Researcher: The target is a DUF4440 domain-containing protein from Gammaproteobacteria: MEIEADLIEKERALLSFEVRRSPAKLRSLLSSDFLEIGTSGDFFGLDSVLDCLPQESAWSAISQDFEHRRLSSDLIQLFYRVAISRQNGLGTSYSRRTSIWRKEGSDWKMVYNQGTAISPFEVQS

The starting nanobody, numbered sequentially like the target, is: QLQLVESGGGLVQAGGSMRLSCAASRNIIDYTVGWHRQAPGKQRELVAKIYGGDTDYADSVKGRFTISRDNTKNTVYLQMNSLKVEDTAVYYCAAVFGDDVNIYWGQGTQVTVSS

In silico complex, binder last:
Amino acid sequence: MEIEADLIEKERALLSFEVRRSPAKLRSLLSSDFLEIGTSGDFFGLDSVLDCLPQESAWSAISQDFEHRRLSSDLIQLFYRVAISRQNGLGTSYSRRTSIWRKEGSDWKMVYNQGTAISPFEVQS
Amino acid sequence: QLQLVESGGGLVQAGGSMRLSCAASRNIIDYTVGWHRQAPGKQRELVAKIYGGDTDYADSVKGRFTISRDNTKNTVYLQMNSLKVEDTAVYYCAAVFGDDVNIYWGQGTQVTVSS
Repeated sequence: MEIEADLIEKERALLSFEVRRSPAKLRSLLSSDFLEIGTSGDFFGLDSVLDCLPQESAWSAISQDFEHRRLSSDLIQLFYRVAISRQNGLGTSYSRRTSIWRKEGSDWKMVYNQGTAISPFEVQS
Repeated sequence: QLQLVESGGGLVQAGGSMRLSCAASRNIIDYTVGWHRQAPGKQRELVAKIYGGDTDYADSVKGRFTISRDNTKNTVYLQMNSLKVEDTAVYYCAAVFGDDVNIYWGQGTQVTVSS
């Protein structure tokens, strides 16, 4: 449970503007092997994240309903729902996401994330 | 901030062709870029999108419209052939990275198809 709680904290950090605008912080949390499938079906890796994400405008995210399962001694999968709000209140997107974290030496890094668009849900404050 | 500027719109007769351009203020190779349109009294709708080498089209334009890009010019194109009066709309370029909800929009360019 300790490592799973730590990984949930890291997952929330990756959703924060502070982390997402910093290439150094992104590298500390994402594996060189990182891959993501977005809710629109786009498929990209760490280089694309580092080139694009730090230049994005701020937004806010509320993540909740975390679940986890251990796939091996070195692999943990997370599941959660997230609501992301655009600047200027133009709308909120809702998705269910999964991520895979891998132990890499003494640290853990995300190797995979995938989002699926879902119907709106009640966000916790 | 990414800025997008559309050009190439105007008046065209039904059955004609037109090419729209969307010029980006920086490299957009890793973005999903799309053309949307909004006809009078209608909601904005996706017409075509491109990500990497992958393209997708609304059923109403499939076979008539082609989206493409030139990464050396940071520009995405919409080639519109066999135009119909119902294609009359303001056409907008949009770009988004990954799951980001920050959609960057251009100002739009008017396309008017006359019978």

Modeller: All structures and binding effects here are computed predictions that would need experimental confirmation.

Researcher: Binder Asp100, in CDR3, lies against the target's similarly charged Glu56. Does Asp100Ser retain, exceed or fall short of the starting design's predicted binding?

Modeller: It far exceeds it and is carried forward. Ser100 hydrogen-bonds to Glu56 and, through its backbone, to target Arg86, while binder Arg26 gains a salt bridge. Replacing repulsion with a hydrogen bond probably helps.

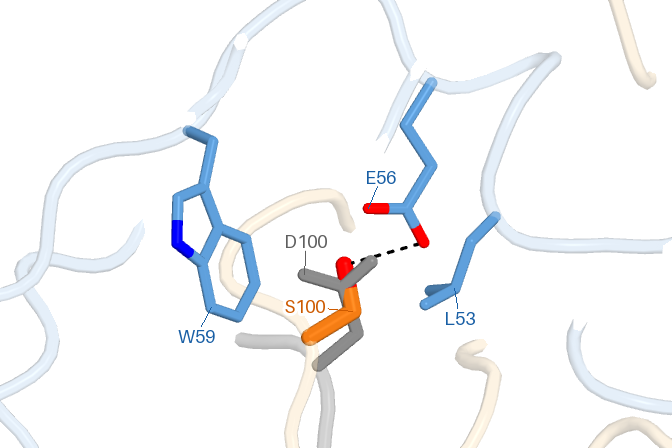
Asp100Ser, with the old side chain gray, the new one orange, and target Leu53, Glu56 and Trp59 blue. The close-ups each come from a single predicted structure, whose polar contacts are dashed; some don't hold up in repeat predictions, and the text doesn't count them.

Researcher: That CDR1 arginine pairs with target Asp51 and hydrogen-bonds to its backbone. Is predicted binding up, down or flat after Arg26Tyr?

Modeller: Down. Tyr26 rests against target Gln55 instead, apparently a poor substitute for the charge pair.

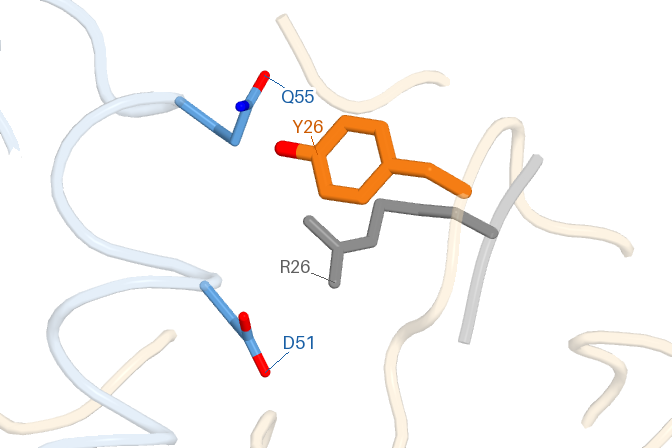
Arg26Tyr with target Asp51 and Gln55.

Researcher: Binder Asn102, in CDR3, hydrogen-bonds to target Glu56. True or false: Asn102Phe is predicted to bind less well than the best design so far.

Modeller: True, far less well. Phe102 finds no steady contact, the pose shifts, and binder Asp99 loses some contacts. This position seems to need a polar group.

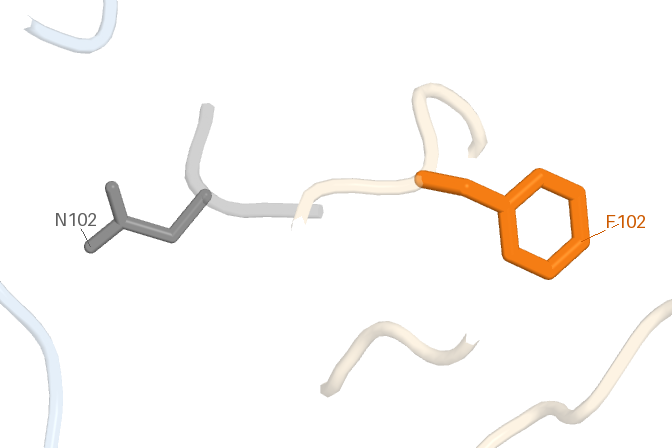
Asn102Phe, with the old binder laid onto the new pose and no target residue near enough to draw.

Researcher: Binder Phe97, in CDR3, nestles among target Phe44, Ser48, Val49, Cys52 and Leu53. Would Phe97Met make a stronger or weaker candidate?

Modeller: Far weaker, by prediction, with no reliable placement on the target. This largely hydrophobic patch may need phenylalanine's particular shape.

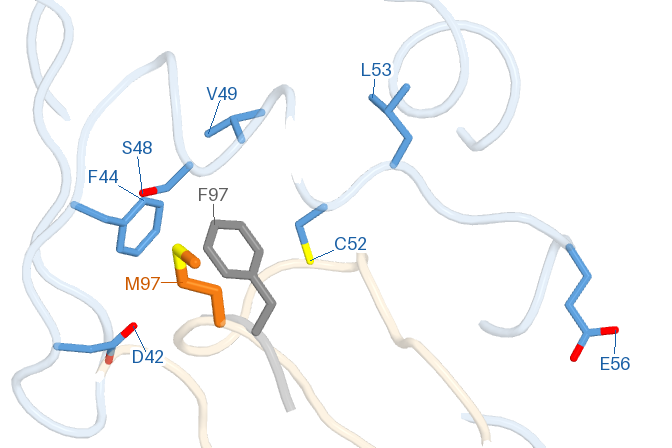
Phe97Met with target Phe44, Ser48, Val49, Cys52 and Leu53.

Researcher: Binder Tyr51, in CDR2, leans on target Asp42 and hydrogen-bonds to the neighboring Phe43 backbone. Judge Tyr51Arg: does predicted binding drop?

Modeller: Yes, sharply, and the binding mode becomes uncertain. A ring may suit this strand better than a flexible chain, even one whose charge complements Asp42.

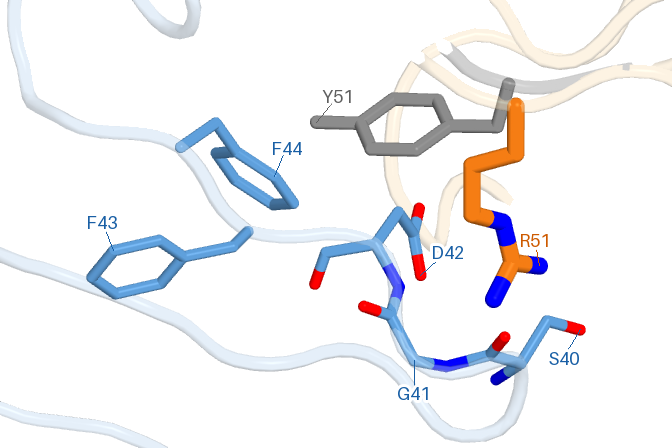
Tyr51Arg laid onto the earlier pose, with target Asp42, Phe43 and Phe44.

Researcher: Binder Tyr31 contacts target Cys52, binder Lys49 grazes target Ser40, and binder Val96 has no steady partner. Do Tyr31Met, Lys49Leu and Val96His, one in each CDR, together retain, exceed or fall short of the best design so far?

Modeller: Predicted binding falls far short. No dependable pose emerges, and the loss cannot be assigned to one mutation.

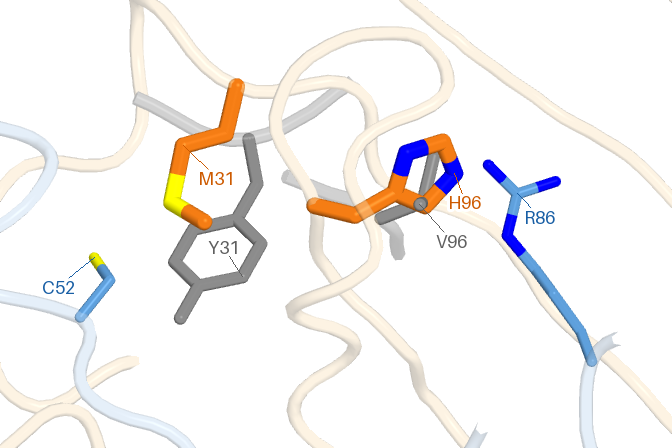
Tyr31Met and Val96His with target Cys52 and Arg86.

Researcher: In CDR3, the Gly98 backbone hydrogen-bonds to target Asp42, Ser100 bonds to target Glu56 and Arg86, and Val101 touches target Trp59, Ile84, Ser85 and Arg86. Up, down or flat after Gly98His, Ser100His and Val101His?

Modeller: Computed binding is far down, with no trustworthy pose. Three bulky rings may crowd the loop, though their effects are inseparable.

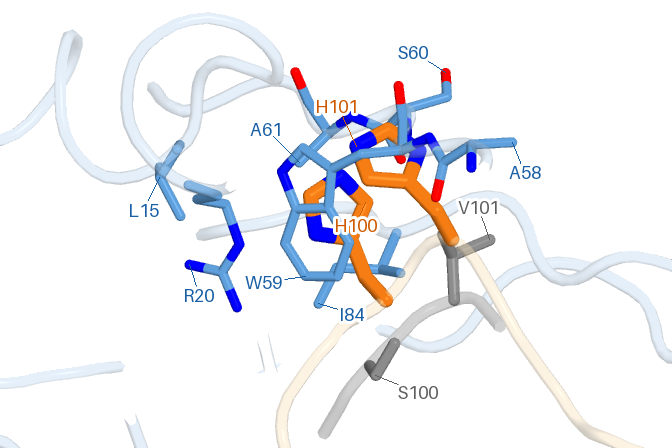
Val101His and Ser100His laid onto the earlier pose, with target Arg20, Trp59 and Ile84.

Researcher: Binder Thr32, in CDR1, only brushes target Asp42. True or false: Thr32Ala weakens predicted binding.

Modeller: True, greatly, and the binder cannot be placed reliably. So faint a contact does not explain this; perhaps the hydroxyl supports the loop's shape.

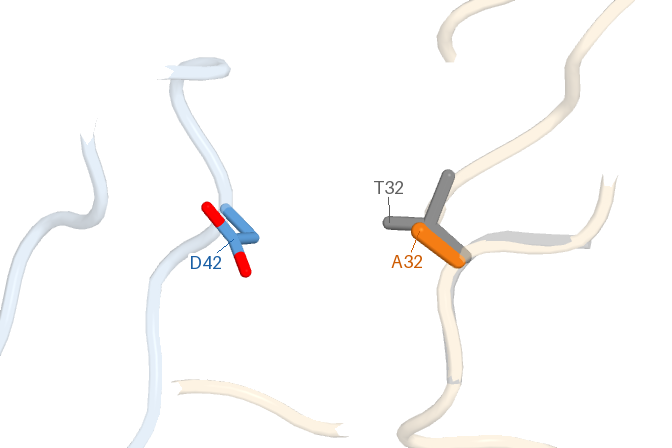
Thr32Ala laid onto the earlier pose, with target Asp42.

Researcher: Binder Asp30, in CDR1, hydrogen-bonds to target Ser48 but sits near the target's negative Asp51. Is Asp30Glu a stronger or weaker candidate?

Modeller: Weaker, the prediction suggests. Glu30 keeps the bond and also touches target Cys52, so the contacts leave the decline unexplained.

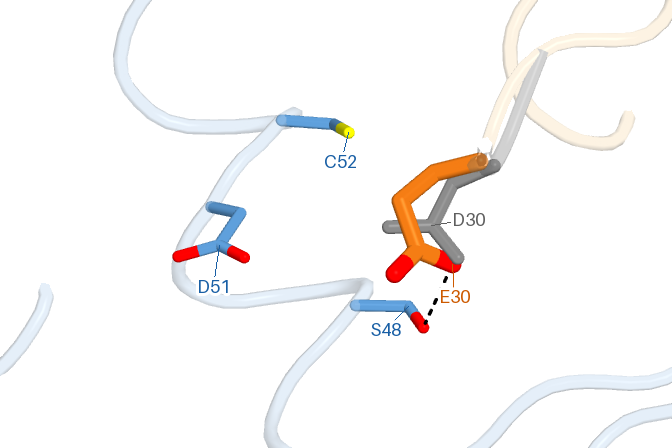
Asp30Glu with target Ser48, Asp51 and Cys52.

Researcher: Binder Asn102 still touches and hydrogen-bonds to target Glu56. Judge Asn102Gln: does modelled binding drop?

Modeller: No, it climbs, and Gln102 joins Ser100 in the best design so far. It stays against Glu56 and hydrogen-bonds to both backbone and side chain of target Ser57, probably helped by its extra reach.

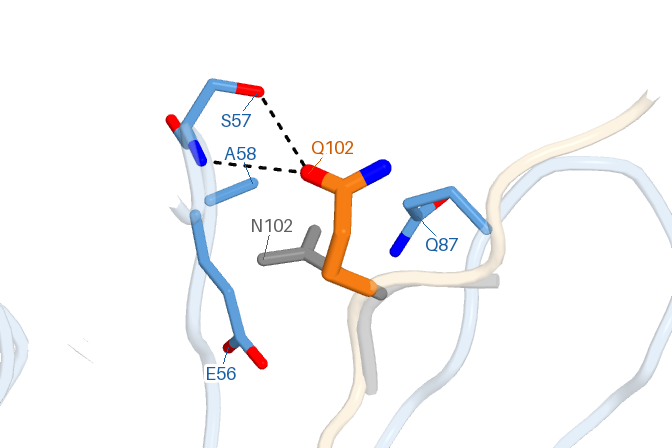
Asn102Gln with target Glu56 and Ser57.

Researcher: Binder Tyr51 meets target Asp42 and Phe43, its CDR2 neighbor Gly52 has no steady contact, and binder Val101 touches target Trp59, Ile84 and Arg86. With Tyr51His, Gly52Lys and Val101Gly, is predicted binding retained, exceeded or reduced?

Modeller: Reduced. His51 keeps tyrosine's contacts, Lys52 skims target Phe43 and Ser48, and the Gly101 backbone bonds to Arg86. Binder Ser100 trades target Glu56 for Arg20, and binder Arg26 loses its salt bridge. These rearrangements may be costly, but this trial isolates no cause.

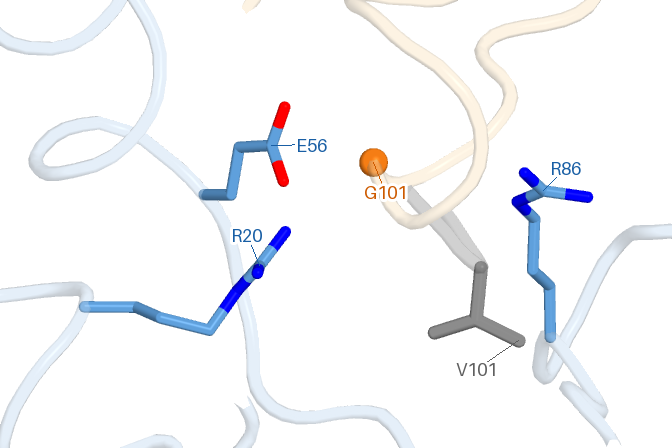
Val101Gly, with the old binder laid onto the new pose, and target Arg20, Glu56 and Arg86.

Researcher: Binder Asp30 now touches target Ser48 and Cys52, still near Asp51. Is predicted binding up, down or flat after Asp30His?

Modeller: Down. His30 keeps the Ser48 hydrogen bond and lies against all three, so the contacts offer no explanation. Removing a like charge does not always pay.

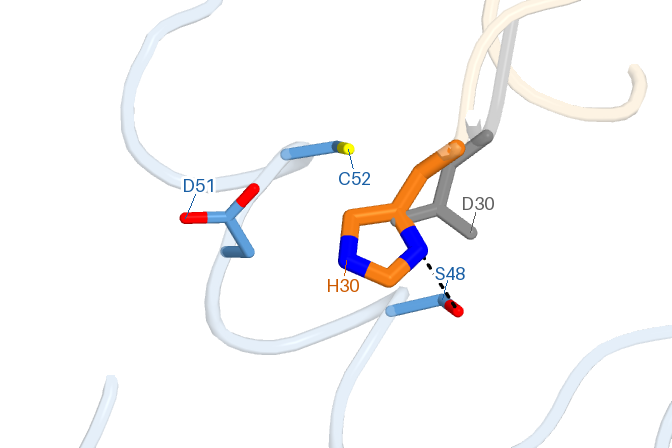
Asp30His with target Ser48, Asp51 and Cys52.

Researcher: Binder Gly52 lacks a steady partner. True or false: Gly52Lys alone lowers expected binding.

Modeller: False; it is predicted to bind about as well, and is not kept. Lys52 merely grazes target Phe43, probably too lightly to matter.

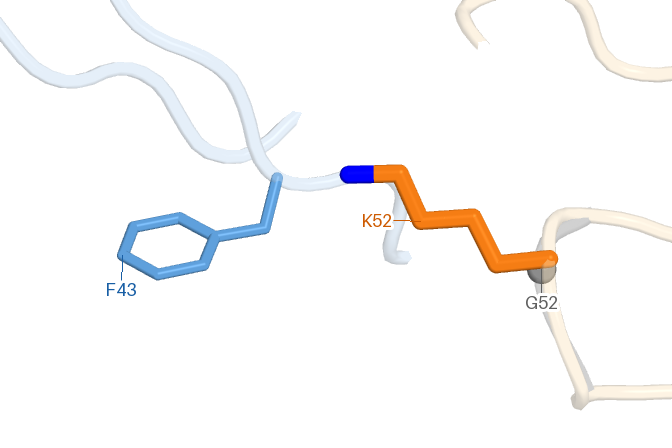
Gly52Lys with target Phe43.

Researcher: Binder Thr32 brushes target Asp42, binder Gly52 remains unpaired, and binder Val101 rests on target Trp59, Ile84 and Arg86. Would Thr32Ser, Gly52Lys and Val101Gly make a stronger or weaker candidate?

Modeller: Far stronger, as modelled, and all three are carried forward. Ser32 and Lys52 hardly touch the target, but Gly101 bonds backbone to backbone with target Gln87, and binder Ser100 gains a hydrogen bond to target Trp59. Glycine may let CDR3 settle differently. Yet Gly52Lys and Val101Gly also appear in the losing trial with Tyr51His, so credit stays with the combination.

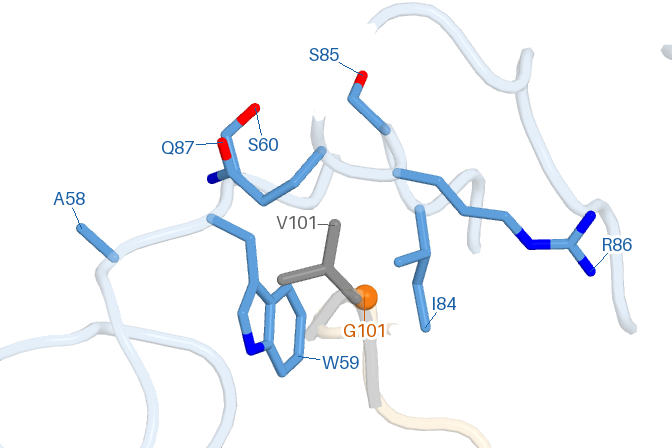
Val101Gly with target Trp59, Ile84, Arg86 and Gln87.

Researcher: In CDR3, Asp99 forms a salt bridge with target Arg97 and hydrogen-bonds to target Thr39, near the negative Glu36. Binder Ser100 bonds to target Glu56 and Trp59, and binder Gly101 to target Gln87. Do Asp99Lys, Ser100Thr and Gly101Asn together retain, exceed or fall short of the current predicted binding?

Modeller: They fall far short. Lys99 pairs with Glu36, Thr100 keeps the Glu56 bond, and Asn101 bonds to Thr39. Losing aspartate's network may outweigh all that, although any of the three could contribute.

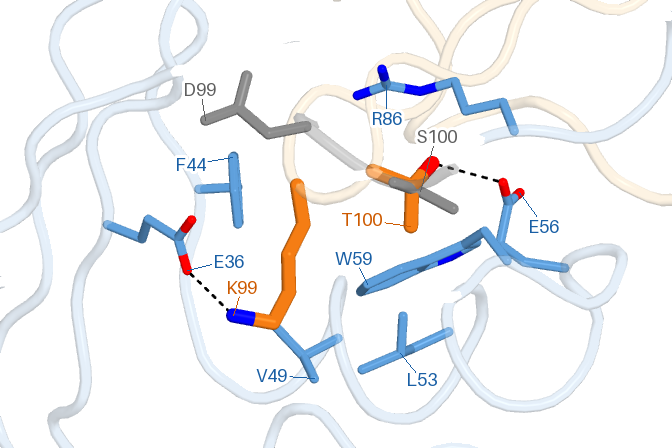
Asp99Lys and Ser100Thr with target Glu36, Phe44, Glu56 and Trp59.

Researcher: Asp99Gln changes only the binder residue touching target Gly38, Thr39 and Arg97. Is computed binding up, down or flat?

Modeller: Far down. Gln99 hydrogen-bonds to target Arg20 and Glu36 instead, and binder Arg26 loses its salt bridge. The short acid's links to Thr39 and Arg97 seem well worth any repulsion from Glu36.

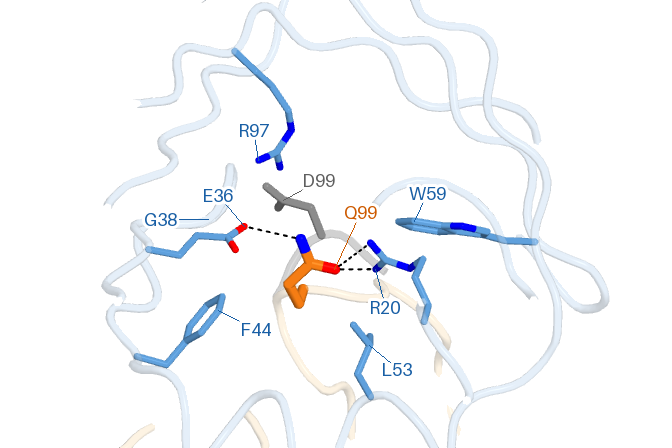
Asp99Gln with target Arg20, Glu36, Phe44 and Arg97.

Researcher: Binder Phe97 covers the hydrophobic patch, binder Gly98 skims target Asp42 and Phe44, and binder Asp99 holds target Thr39 and Arg97. True or false: Phe97Tyr, Gly98Asn and Asp99Thr together weaken predicted binding.

Modeller: True, severely, and no convincing pose remains. Adding polarity at the patch, restricting the backbone and removing the charge are all plausible causes.

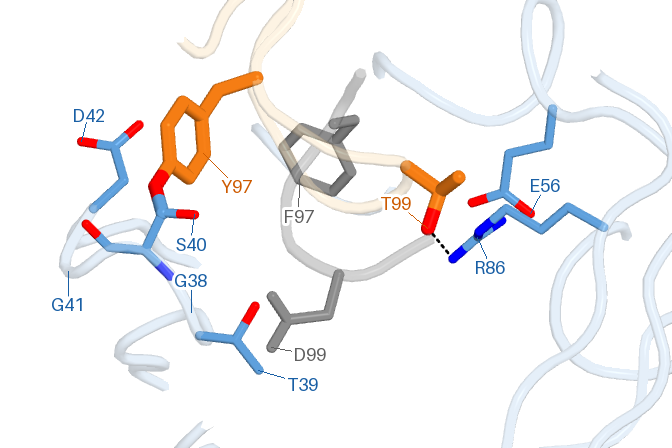
Phe97Tyr and Asp99Thr with target Gly38, Thr39, Asp42 and Glu56.

Researcher: Binder Ser100 hydrogen-bonds to target Glu56 and Trp59. Is Ser100Leu a stronger or weaker candidate?

Modeller: Weaker, by prediction. Leu100 lies against target Ile84 and Arg97, its backbone bonding to target Arg20, while binder Gly101 loses target Gln87. The new packing apparently cannot replace the hydroxyl's bonds.

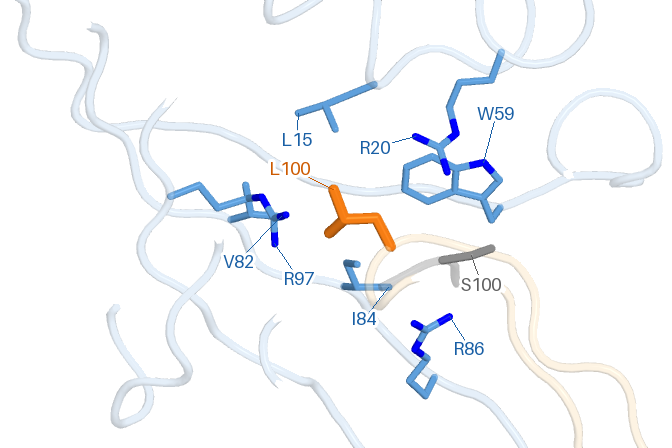
Ser100Leu with target Arg20, Trp59, Ile84 and Arg97.

Researcher: Binder Asp30, Gly101 and Gln102 hydrogen-bond to target Ser48, Gln87 and Ser57, respectively. Judge Asp30Asn, Gly101Val and Gln102Asn together: does predicted binding drop?

Modeller: Yes, it drops. Asn30 bonds to target Ser48 and Asp51, Val101 regains its earlier packing, and Asn102 bonds to target Glu56 and Ser57. However, the Gln87 bond disappears, and binder Ser100, Ile103 and Trp105 lose target Trp59, Arg86 and Leu90, respectively. CDR3 may sit less well, though no single mutation can be blamed.

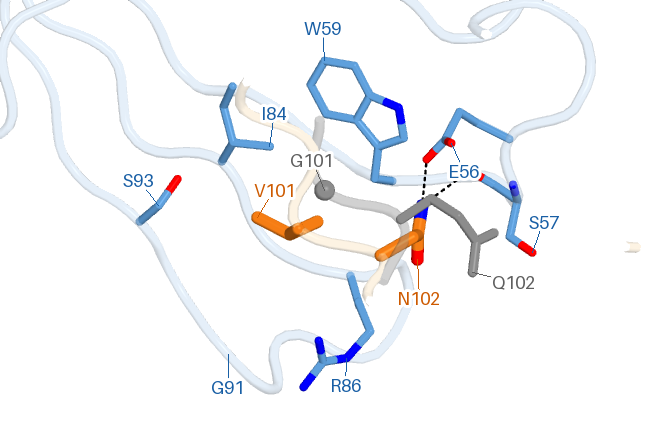
Gly101Val and Gln102Asn with target Glu56, Ser57, Trp59, Ile84 and Arg86.

Researcher: Which design is best overall?

Modeller: The one with Thr32Ser, Gly52Lys, Asp100Ser, Val101Gly and Asn102Gln, predicted to bind far better than the start: QLQLVESGGGLVQAGGSMRLSCAASRNIIDYSVGWHRQAPGKQRELVAKIYKGDTDYADSVKGRFTISRDNTKNTVYLQMNSLKVEDTAVYYCAAVFGDSGQIYWGQGTQVTVSS

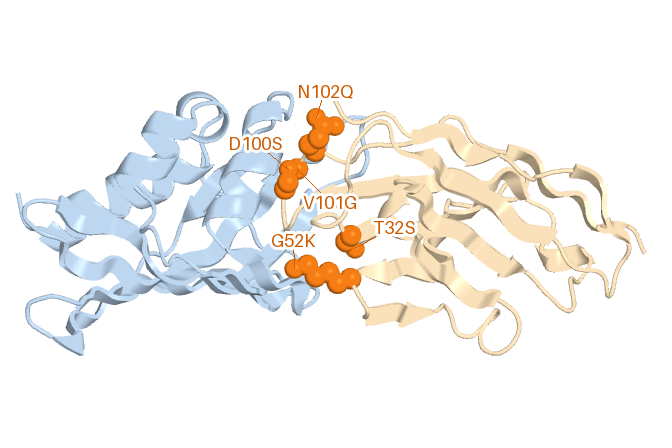
The final complex, with the target pale blue, the binder pale orange and the changed side chains as orange spheres.

Researcher: What does this target want from a binder?

Modeller: The predictions favor a CDR3 with Phe97 on the hydrophobic patch, Asp99 meeting target Thr39 and Arg97, a small neutral Ser100 beside target Glu56, and Gln102 reaching target Ser57. Binder Gly101 is favored in company with Ser32 and Lys52. Around that core, they favor binder Arg26 opposite target Asp51, binder Asp30 at target Ser48, and binder Tyr51 along target Asp42 and Phe43.

On the binder, they argue against replacing Phe97 or Asp99, aspartate or leucine at 100, phenylalanine at 102, arginine at 51, alanine at 32, and several bulky residues together at the CDR3 tip.